Designing a minibinder against a viral ribbon-helix-helix repressor

A helical surface that mixes greasy and charged side chains poses a chemical problem: a binder must cover the nonpolar groups without stranding the polar ones, which lose contact with water as the interface closes. The target here, a ribbon-helix-helix repressor from a viral metagenome, presents such a surface, with leucines and aromatic rings among lysines and glutamates. All the structures and binding outcomes that follow come from computation, and none has been measured.

The target sequence, which may be one domain of the protein, is: MIRKPIHTTLSESCHSWIHQEAENIDKTKGQIIDMAIDFYKNNNELLIEYNQAKVFLKELVKSEILENYLKAKPLLQRIVREEMDKNKE

The starting binder, of 90 residues, is: GKKRKELKNFAKKINFVLDALLFSEKDKKIDKKEQKEILKSGKEVIKILRKHIRIFKKIGKSEEDKEIVEIFEDMADTLAARVKILEKKS

Co-folded model of the target and the binder:
Amino acid sequence: MIRKPIHTTLSESCHSWIHQEAENIDKTKGQIIDMAIDFYKNNNELLIEYNQAKVFLKELVKSEILENYLKAKPLLQRIVREEMDKNKE
Amino acid sequence: GKKRKELKNFAKKINFVLDALLFSEKDKKIDKKEQKEILKSGKEVIKILRKHIRIFKKIGKSEEDKEIVEIFEDMADTLAARVKILEKKS
């Protein structure tokens, strides 16, 4: 496998973590970085979906929807309970 | 933009579903066309909520994330129970 150099800096916590992990599992720091990037590539779609879902649901909470639902909820639950009681007959 | 418009349209659909599920029980017998539309919209709302909840549950671990999941899980479950009853009356 051809390895290409990269010139950059890392945060102190990332640098320390990569150093420790390389020693713990007997790999080079470059191999640890490869593994982390591969993990990120494989999981990036899920993280994007999570952030999009978070924005979507938080905006719904800010809207009148939560208030409207909370007003409707006891009535909807009563309808369901009464129908379930009727079906027991 | 486009995402904000989609959110407004979904919120409008939720309000429609809430009103329709309450109204369909109160004073009027709904026809089959109205019932089909209410069921379709209700199932769509539930599906979209549960999709976002499922994504949240895979990653979200904060107290805020747990609260959001609880609110919308409760909403989806309540709507699903009501939709099931309306579907049986068809």

Binder helices 1, 3 and 4 supply most of the initial contacts, along a helical stretch from about L46 to E83 of the target. Each candidate makes substitutions in the best design so far and is compared with it.

1. The first candidate, K3I with I59L, is predicted to be beneficial. In binder helix 1, K3 has no steady partner, whereas isoleucine packs against target Q52 and V55, and nearby binder E6 gains contact with target F56. In helix 3, L59 meets the same target residues as I59 did: L46, L47 and Y50. Added nonpolar coverage or a better-shaped side chain could explain the gain, which comes despite a lost hydrogen bond from binder D65 to target Y50. Both substitutions are carried forward.

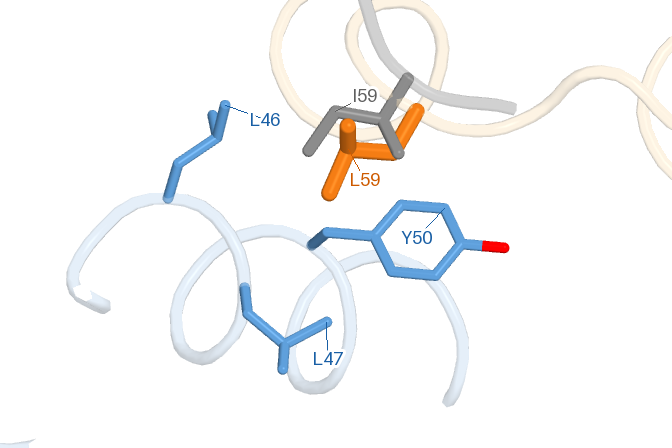
Binder I59L beside target L46, L47 and Y50, with the old side chain in gray, the new one in orange and target residues in blue. The close-ups each come from a single predicted structure, whose polar contacts are dashed; the description keeps to bonds found in a majority of the models.

2. Combining A11W, N15Q and E64W is predicted to be deleterious. In helix 1, the small A11 rests on target I65, while tryptophan lies against E59, L60 and S63 instead. Q15 preserves the hydrogen bond to target N68 and adds packing. In helix 4, W64 touches target K58 but cannot form the salt bridge that glutamate made. Binder L7 also loses target L60, so the bulky rings may disturb existing packing.

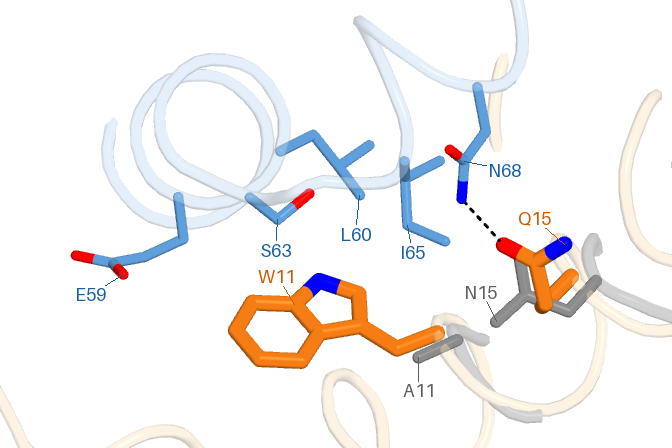
Binder A11W and N15Q with target E59, L60, S63, I65 and N68.

3. For F10Y with A81S, the predicted effect is deleterious. Binder F10, in helix 1, packs on target F56 and L60, but tyrosine keeps only F56. S81, in helix 4, still touches target V80 as alanine did. Each substitution brings a hydroxyl to a nonpolar contact, where shedding water is likely to be costly.

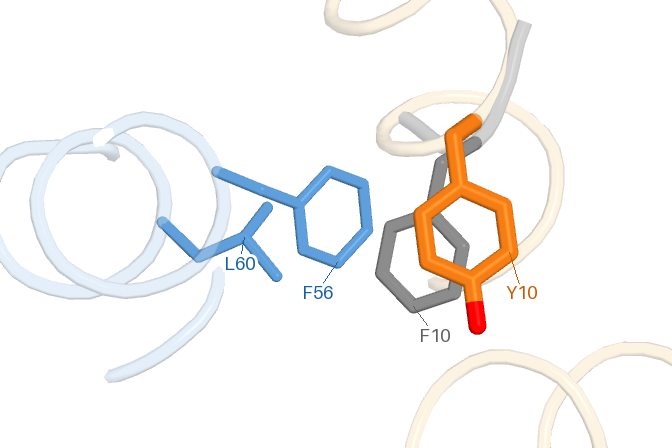
Binder F10Y with target F56 and L60.

4. L18F, D65L and I85M together are predicted to be strongly deleterious. Beforehand, binder L18 in helix 1 packs against target N68 and Y69, while in helix 4, D65 grazes target Y50 and I85 rests on V80 and E83. The candidate cannot be placed on the target with confidence, so there are no new contacts to explain the loss.

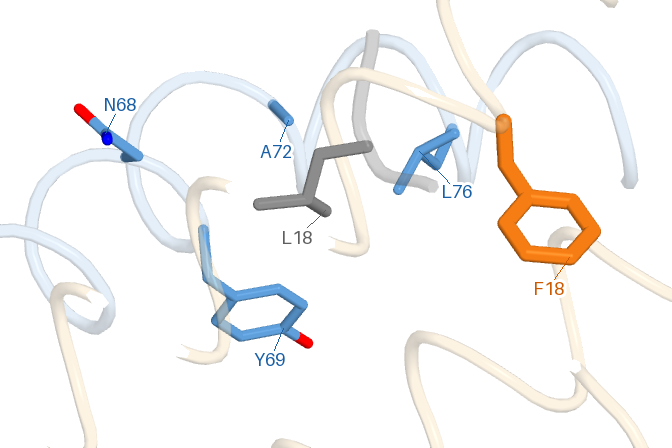
Binder L18F, laid onto the earlier design's pose, with target N68, Y69, A72 and L76.

5. The pair L21I and L59M is predicted to be deleterious. Isoleucine at binder position 21 turns a glancing contact with target L76 into packing, but neighboring L22 loses that same partner. M59 retains target L46 and Y50 and gives up L47. An unbranched, flexible methionine may fit this patch less well than leucine.

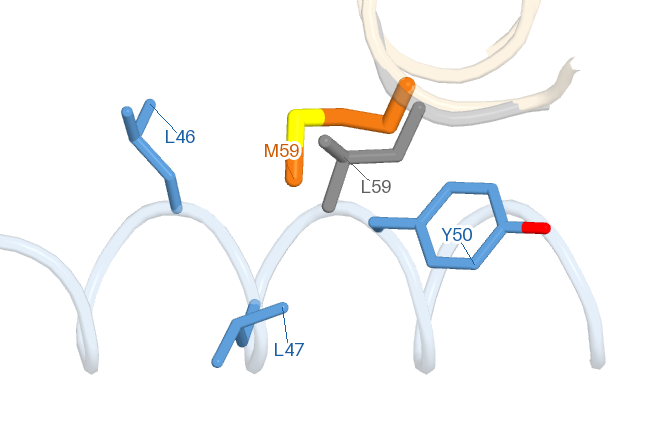
Binder L59M with target L46, L47 and Y50.

6. Three substitutions in helix 4, D74L, M75I and A81V, are predicted to be severely deleterious. Binder D74 hydrogen-bonds to target Y69 and forms a salt bridge with K73, while M75 packs on Y69 and A81 on V80. No reliable arrangement of the new complex emerges. Leucine cannot reproduce the carboxylate's interactions, a plausible cause, although the two β-branched replacements may also strain the helix.

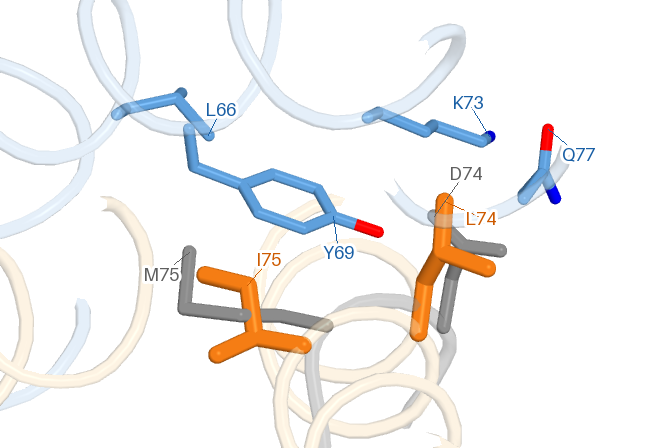
Binder D74L and M75I, laid onto the earlier design's pose, with target L66, Y69, K73 and Q77.

7. L22K, S41D and K89N are predicted to be beneficial as a group. At the end of binder helix 1, L22 touches target A72, L75 and L76, whereas lysine keeps only L75. Position 41 has no steady target contact before or after, and position 89 only brushes target E83. Binder S24 and I85 both gain packing on target I79, which suggests a small resettling, but the contacts do not clearly explain the improvement. All three substitutions are carried forward.

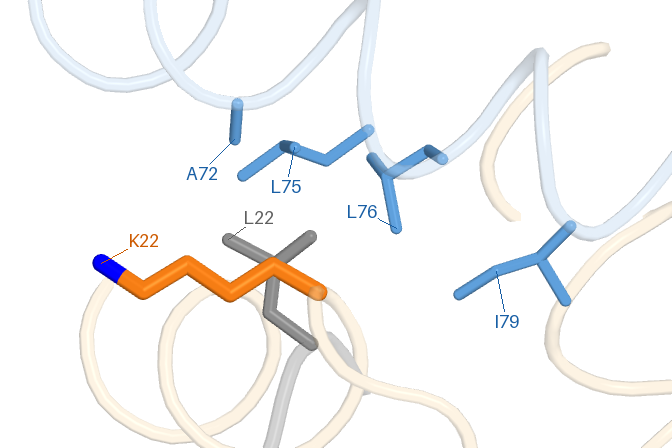
Binder L22K with target A72, L75, L76 and I79.

8. With L7K, H52N and R82A, the prediction is deleterious. Lysine at binder position 7 forms a salt bridge with target E59 but abandons leucine's packing on F56 and L60. N52, in helix 3, keeps histidine's partners, target A53, F56 and L57. A82, in helix 4, still meets target L76 but no longer reaches I79. The new charge pairing apparently fails to repay the lost nonpolar contact.

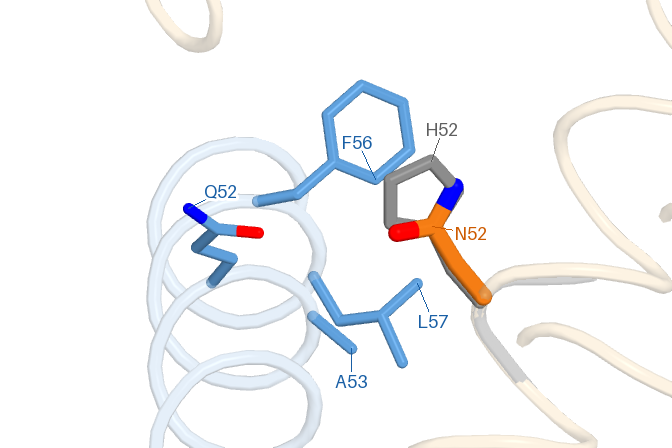
Binder H52N with target Q52, A53, F56 and L57.

9. The candidate carrying F10W, E64R and D74V is predicted to be deleterious. Binder F10 now packs on target F56, L60 and I65, of which tryptophan retains only F56. Position 64 makes little contact with either charge. V74 loses aspartate's bonds to target Y69 and K73, and binder T78 also loses its hydrogen bond and packing with Y69. The polar network around this tyrosine seems to depend on D74.

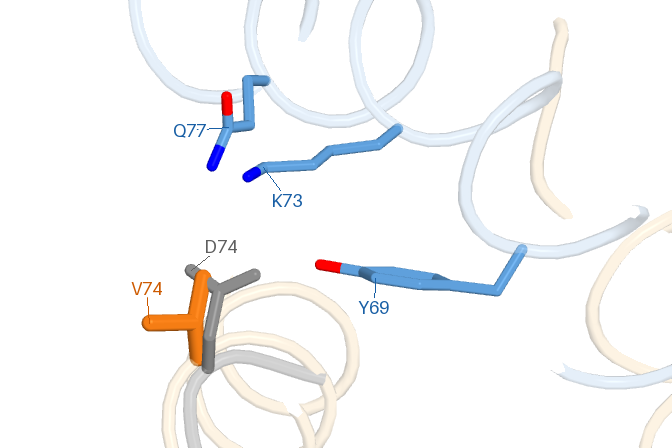
Binder D74V with target Y69, K73 and Q77.

10. F10V with D74Y is predicted to be strongly deleterious. The smaller V10 reaches only target F56. Y74 packs on target K73 and finds a hydrogen bond to Q77, but the salt bridge and the bonds to Y69 disappear, as does binder T78's packing on Y69. Two separate parts of the interface lose contacts at once, which may account for the size of the effect.

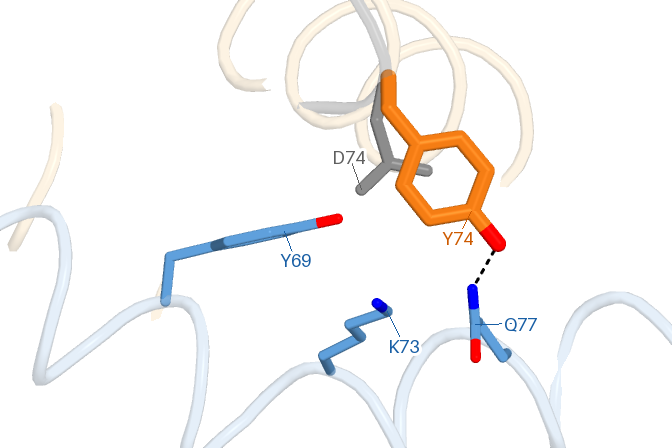
Binder D74Y with target Y69, K73 and Q77.

11. Together, L18F, I53E and F72M are predicted to be severely deleterious. Binder F18 keeps leucine's partners, target N68 and Y69. In helix 3, E53 loses a faint contact with target L57, and in helix 4, M72 holds target L57 and L60 but not V61. These modest changes hardly explain so large a loss. L18F also appears in candidate 4, so crowding by the ring is a suspect, though it is never tested alone.

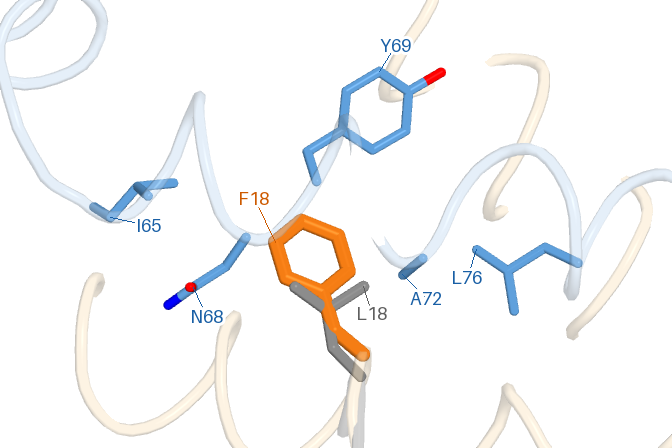
Binder L18F with target I65, N68, Y69, A72 and L76.

12. H52N with F56V is predicted to be neutral. Binder N52 again keeps histidine's contacts. Binder V56 retains target K54, gains A53 and loses the ring's packing on Y50 and L57. Meanwhile, binder E64 forms a salt bridge with target K54 and D65 hydrogen-bonds to Y50, possibly compensating. The best design so far is unchanged.

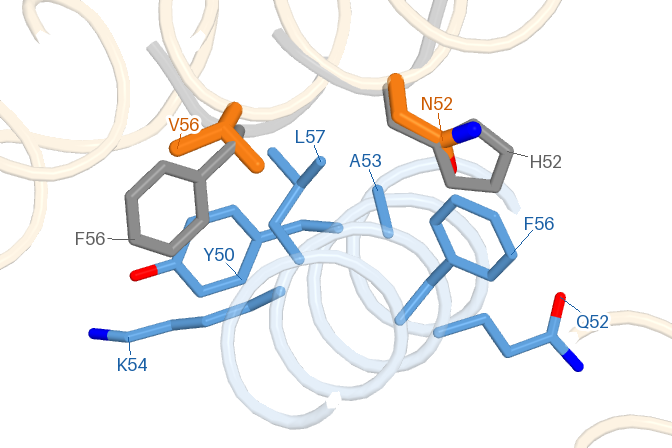
Binder F56V and H52N with target Y50, Q52, A53, K54, F56 and L57.

13. A deleterious effect is predicted for E64Q with L79F, both in helix 4. Binder Q64 skims target K58 much as glutamate did. L79 scarcely reaches target L76, while phenylalanine packs on both L76 and Y69. The added contact does not explain the decline; the lost negative charge near target lysines, or crowding by the ring, might.

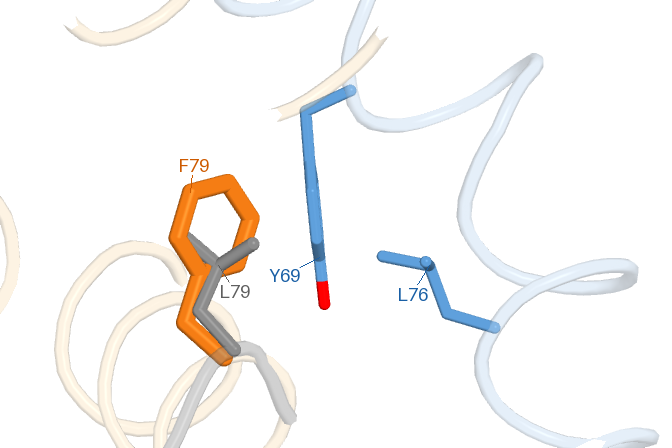
Binder L79F with target Y69 and L76.

14. F10S, K22R and R82L are jointly predicted to be strongly deleterious. Binder S10 keeps target F56 but loses L60 and I65. R22 adds target A72 to its contact with L75, and L82 adds V80 to L76 and I79. Elsewhere, binder L18 loses target N68 and T78 loses L76. Replacing a large hydrophobic ring with a small polar group is a likely contributor.

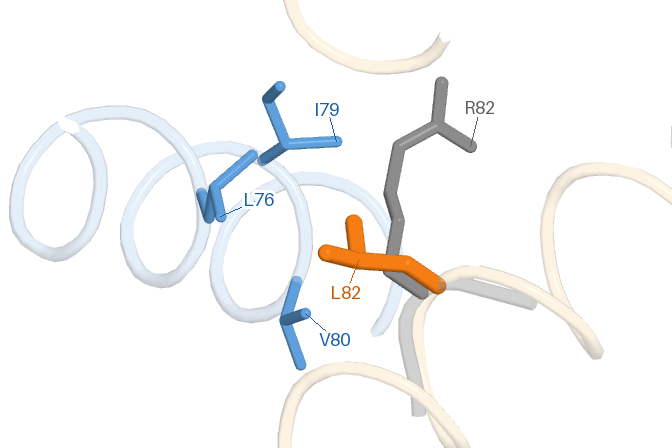
Binder R82L with target L76, I79 and V80.

15. Pairing F10Y with L59I is predicted to be deleterious. Once again, tyrosine at binder position 10 packs only on target F56, without L60 or I65. Isoleucine at position 59 keeps target L46 and Y50 but loses L47. Since it does reach L47 in the starting design, its fit seems to depend on the surroundings.

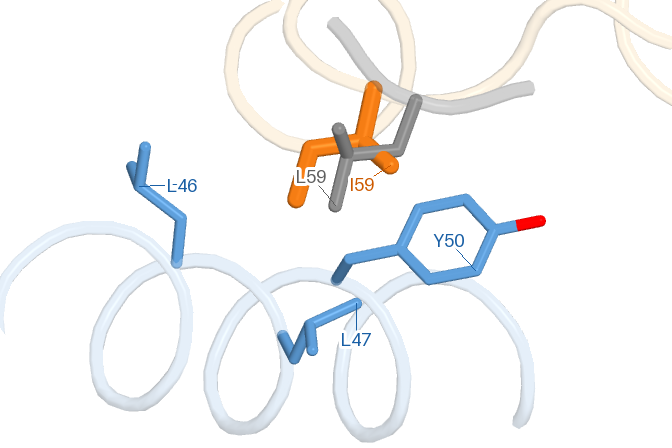
Binder L59I with target L46, L47 and Y50.

16. F56S and L59V, both in helix 3, are predicted to be deleterious. Binder S56 makes only glancing contacts where phenylalanine packed on target Y50, K54 and L57. The shorter V59 touches target Y50 and K54, leaving L46 and L47. Binder D65 gains salt bridges to target K54 and K58, but these apparently cannot offset the thinner packing.

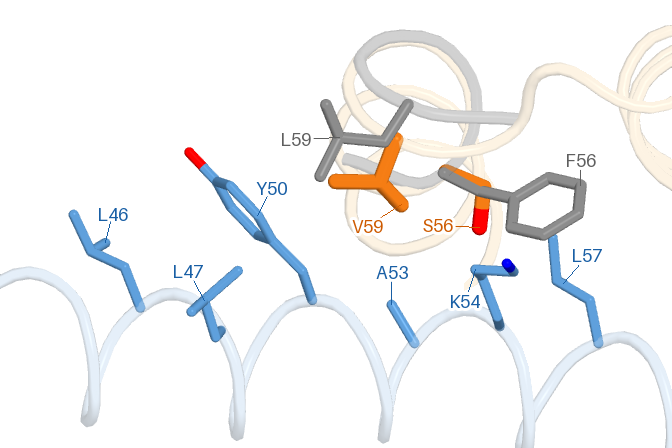
Binder F56S and L59V with target L46, L47, Y50, A53, K54 and L57.

17. The combination of N15F, F72W and K88Y is predicted to be deleterious. Binder F15 trades the hydrogen bond to target N68 for packing on E64, I65 and N68. W72 keeps phenylalanine's partners, adds target L66 and hydrogen-bonds to the backbone of L57. Near the end of helix 4, Y88 forfeits lysine's salt bridge to target E83 and hydrogen bond to N87. The polar losses may outweigh the larger contact surface.

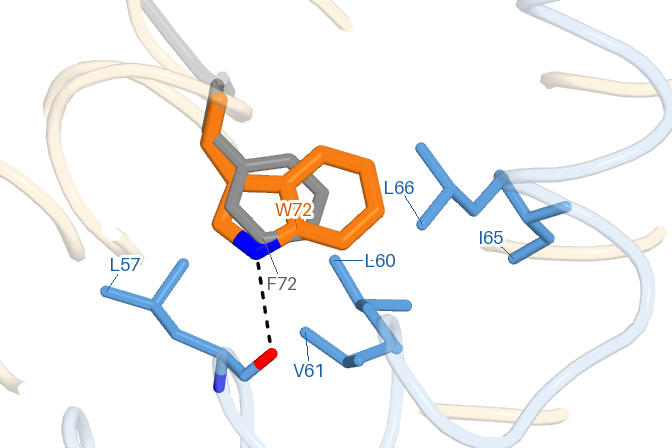
Binder F72W with target L57, L60, V61, I65 and L66.

18. For F10W with S24I, the predicted outcome is deleterious. Binder W10 again holds target F56 without L60 or I65, and neighboring L7 also loses L60. In helix 2, I24 lacks serine's contact with target I79. Although binder R4 gains a salt bridge to target E59 and I14 reaches L60, the larger side chains seem to fit less well overall.

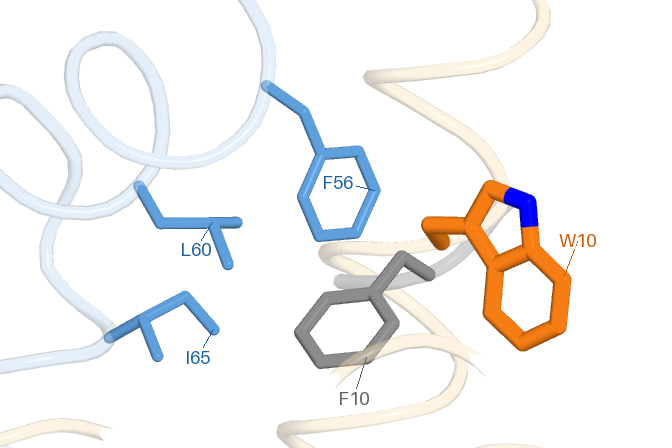
Binder F10W with target F56, L60 and I65.

The best design overall is candidate 7, which carries K3I, I59L, L22K, S41D and K89N. It has a confidently modelled interface and is predicted to be a large improvement on the start.

Its sequence is: GKIRKELKNFAKKINFVLDALKFSEKDKKIDKKEQKEILKDGKEVIKILRKHIRIFKKLGKSEEDKEIVEIFEDMADTLAARVKILEKNS

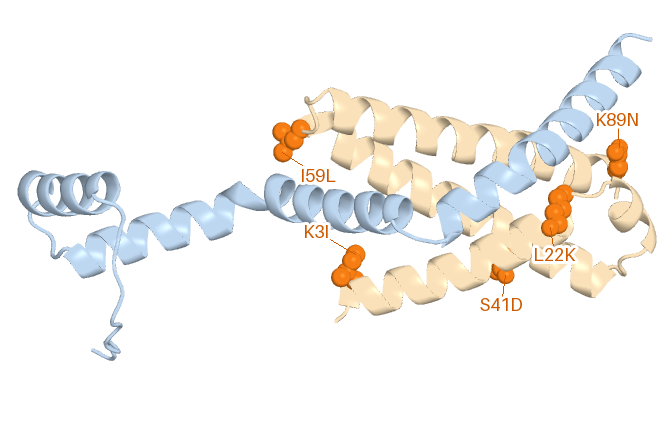
The whole final complex, with the target in pale blue, the binder in pale orange and the side chains that differ from the start as orange spheres.

Because substitutions come in groups, the preferences at single positions are inferences. The predictions favor closely fitted nonpolar side chains over target V55, F56, L57, L60, V61 and I65, supplied by binder I3, L7, F10, I14 and F72. Phenylalanine appears especially suited to position 10, since tyrosine, tryptophan, valine and serine all lose target L60. Leucine is favored at binder position 59, against target L46, L47 and Y50, and at position 18, against N68 and Y69. Binder positions 52 and 56 seem more tolerant, accepting asparagine and valine together.

The predictions also favor keeping specific polar partners: binder D74 for target Y69 and K73, T78 for Y69, N15 for N68, and K88 for E83 and N87. Binder R82 and I85 cover the nearby nonpolar stretch of target L76, I79 and V80. The changes to avoid, on this evidence, are removing the carboxylate at binder position 74, replacing F10, introducing a ring at position 18, and giving up established packing merely to gain a salt bridge.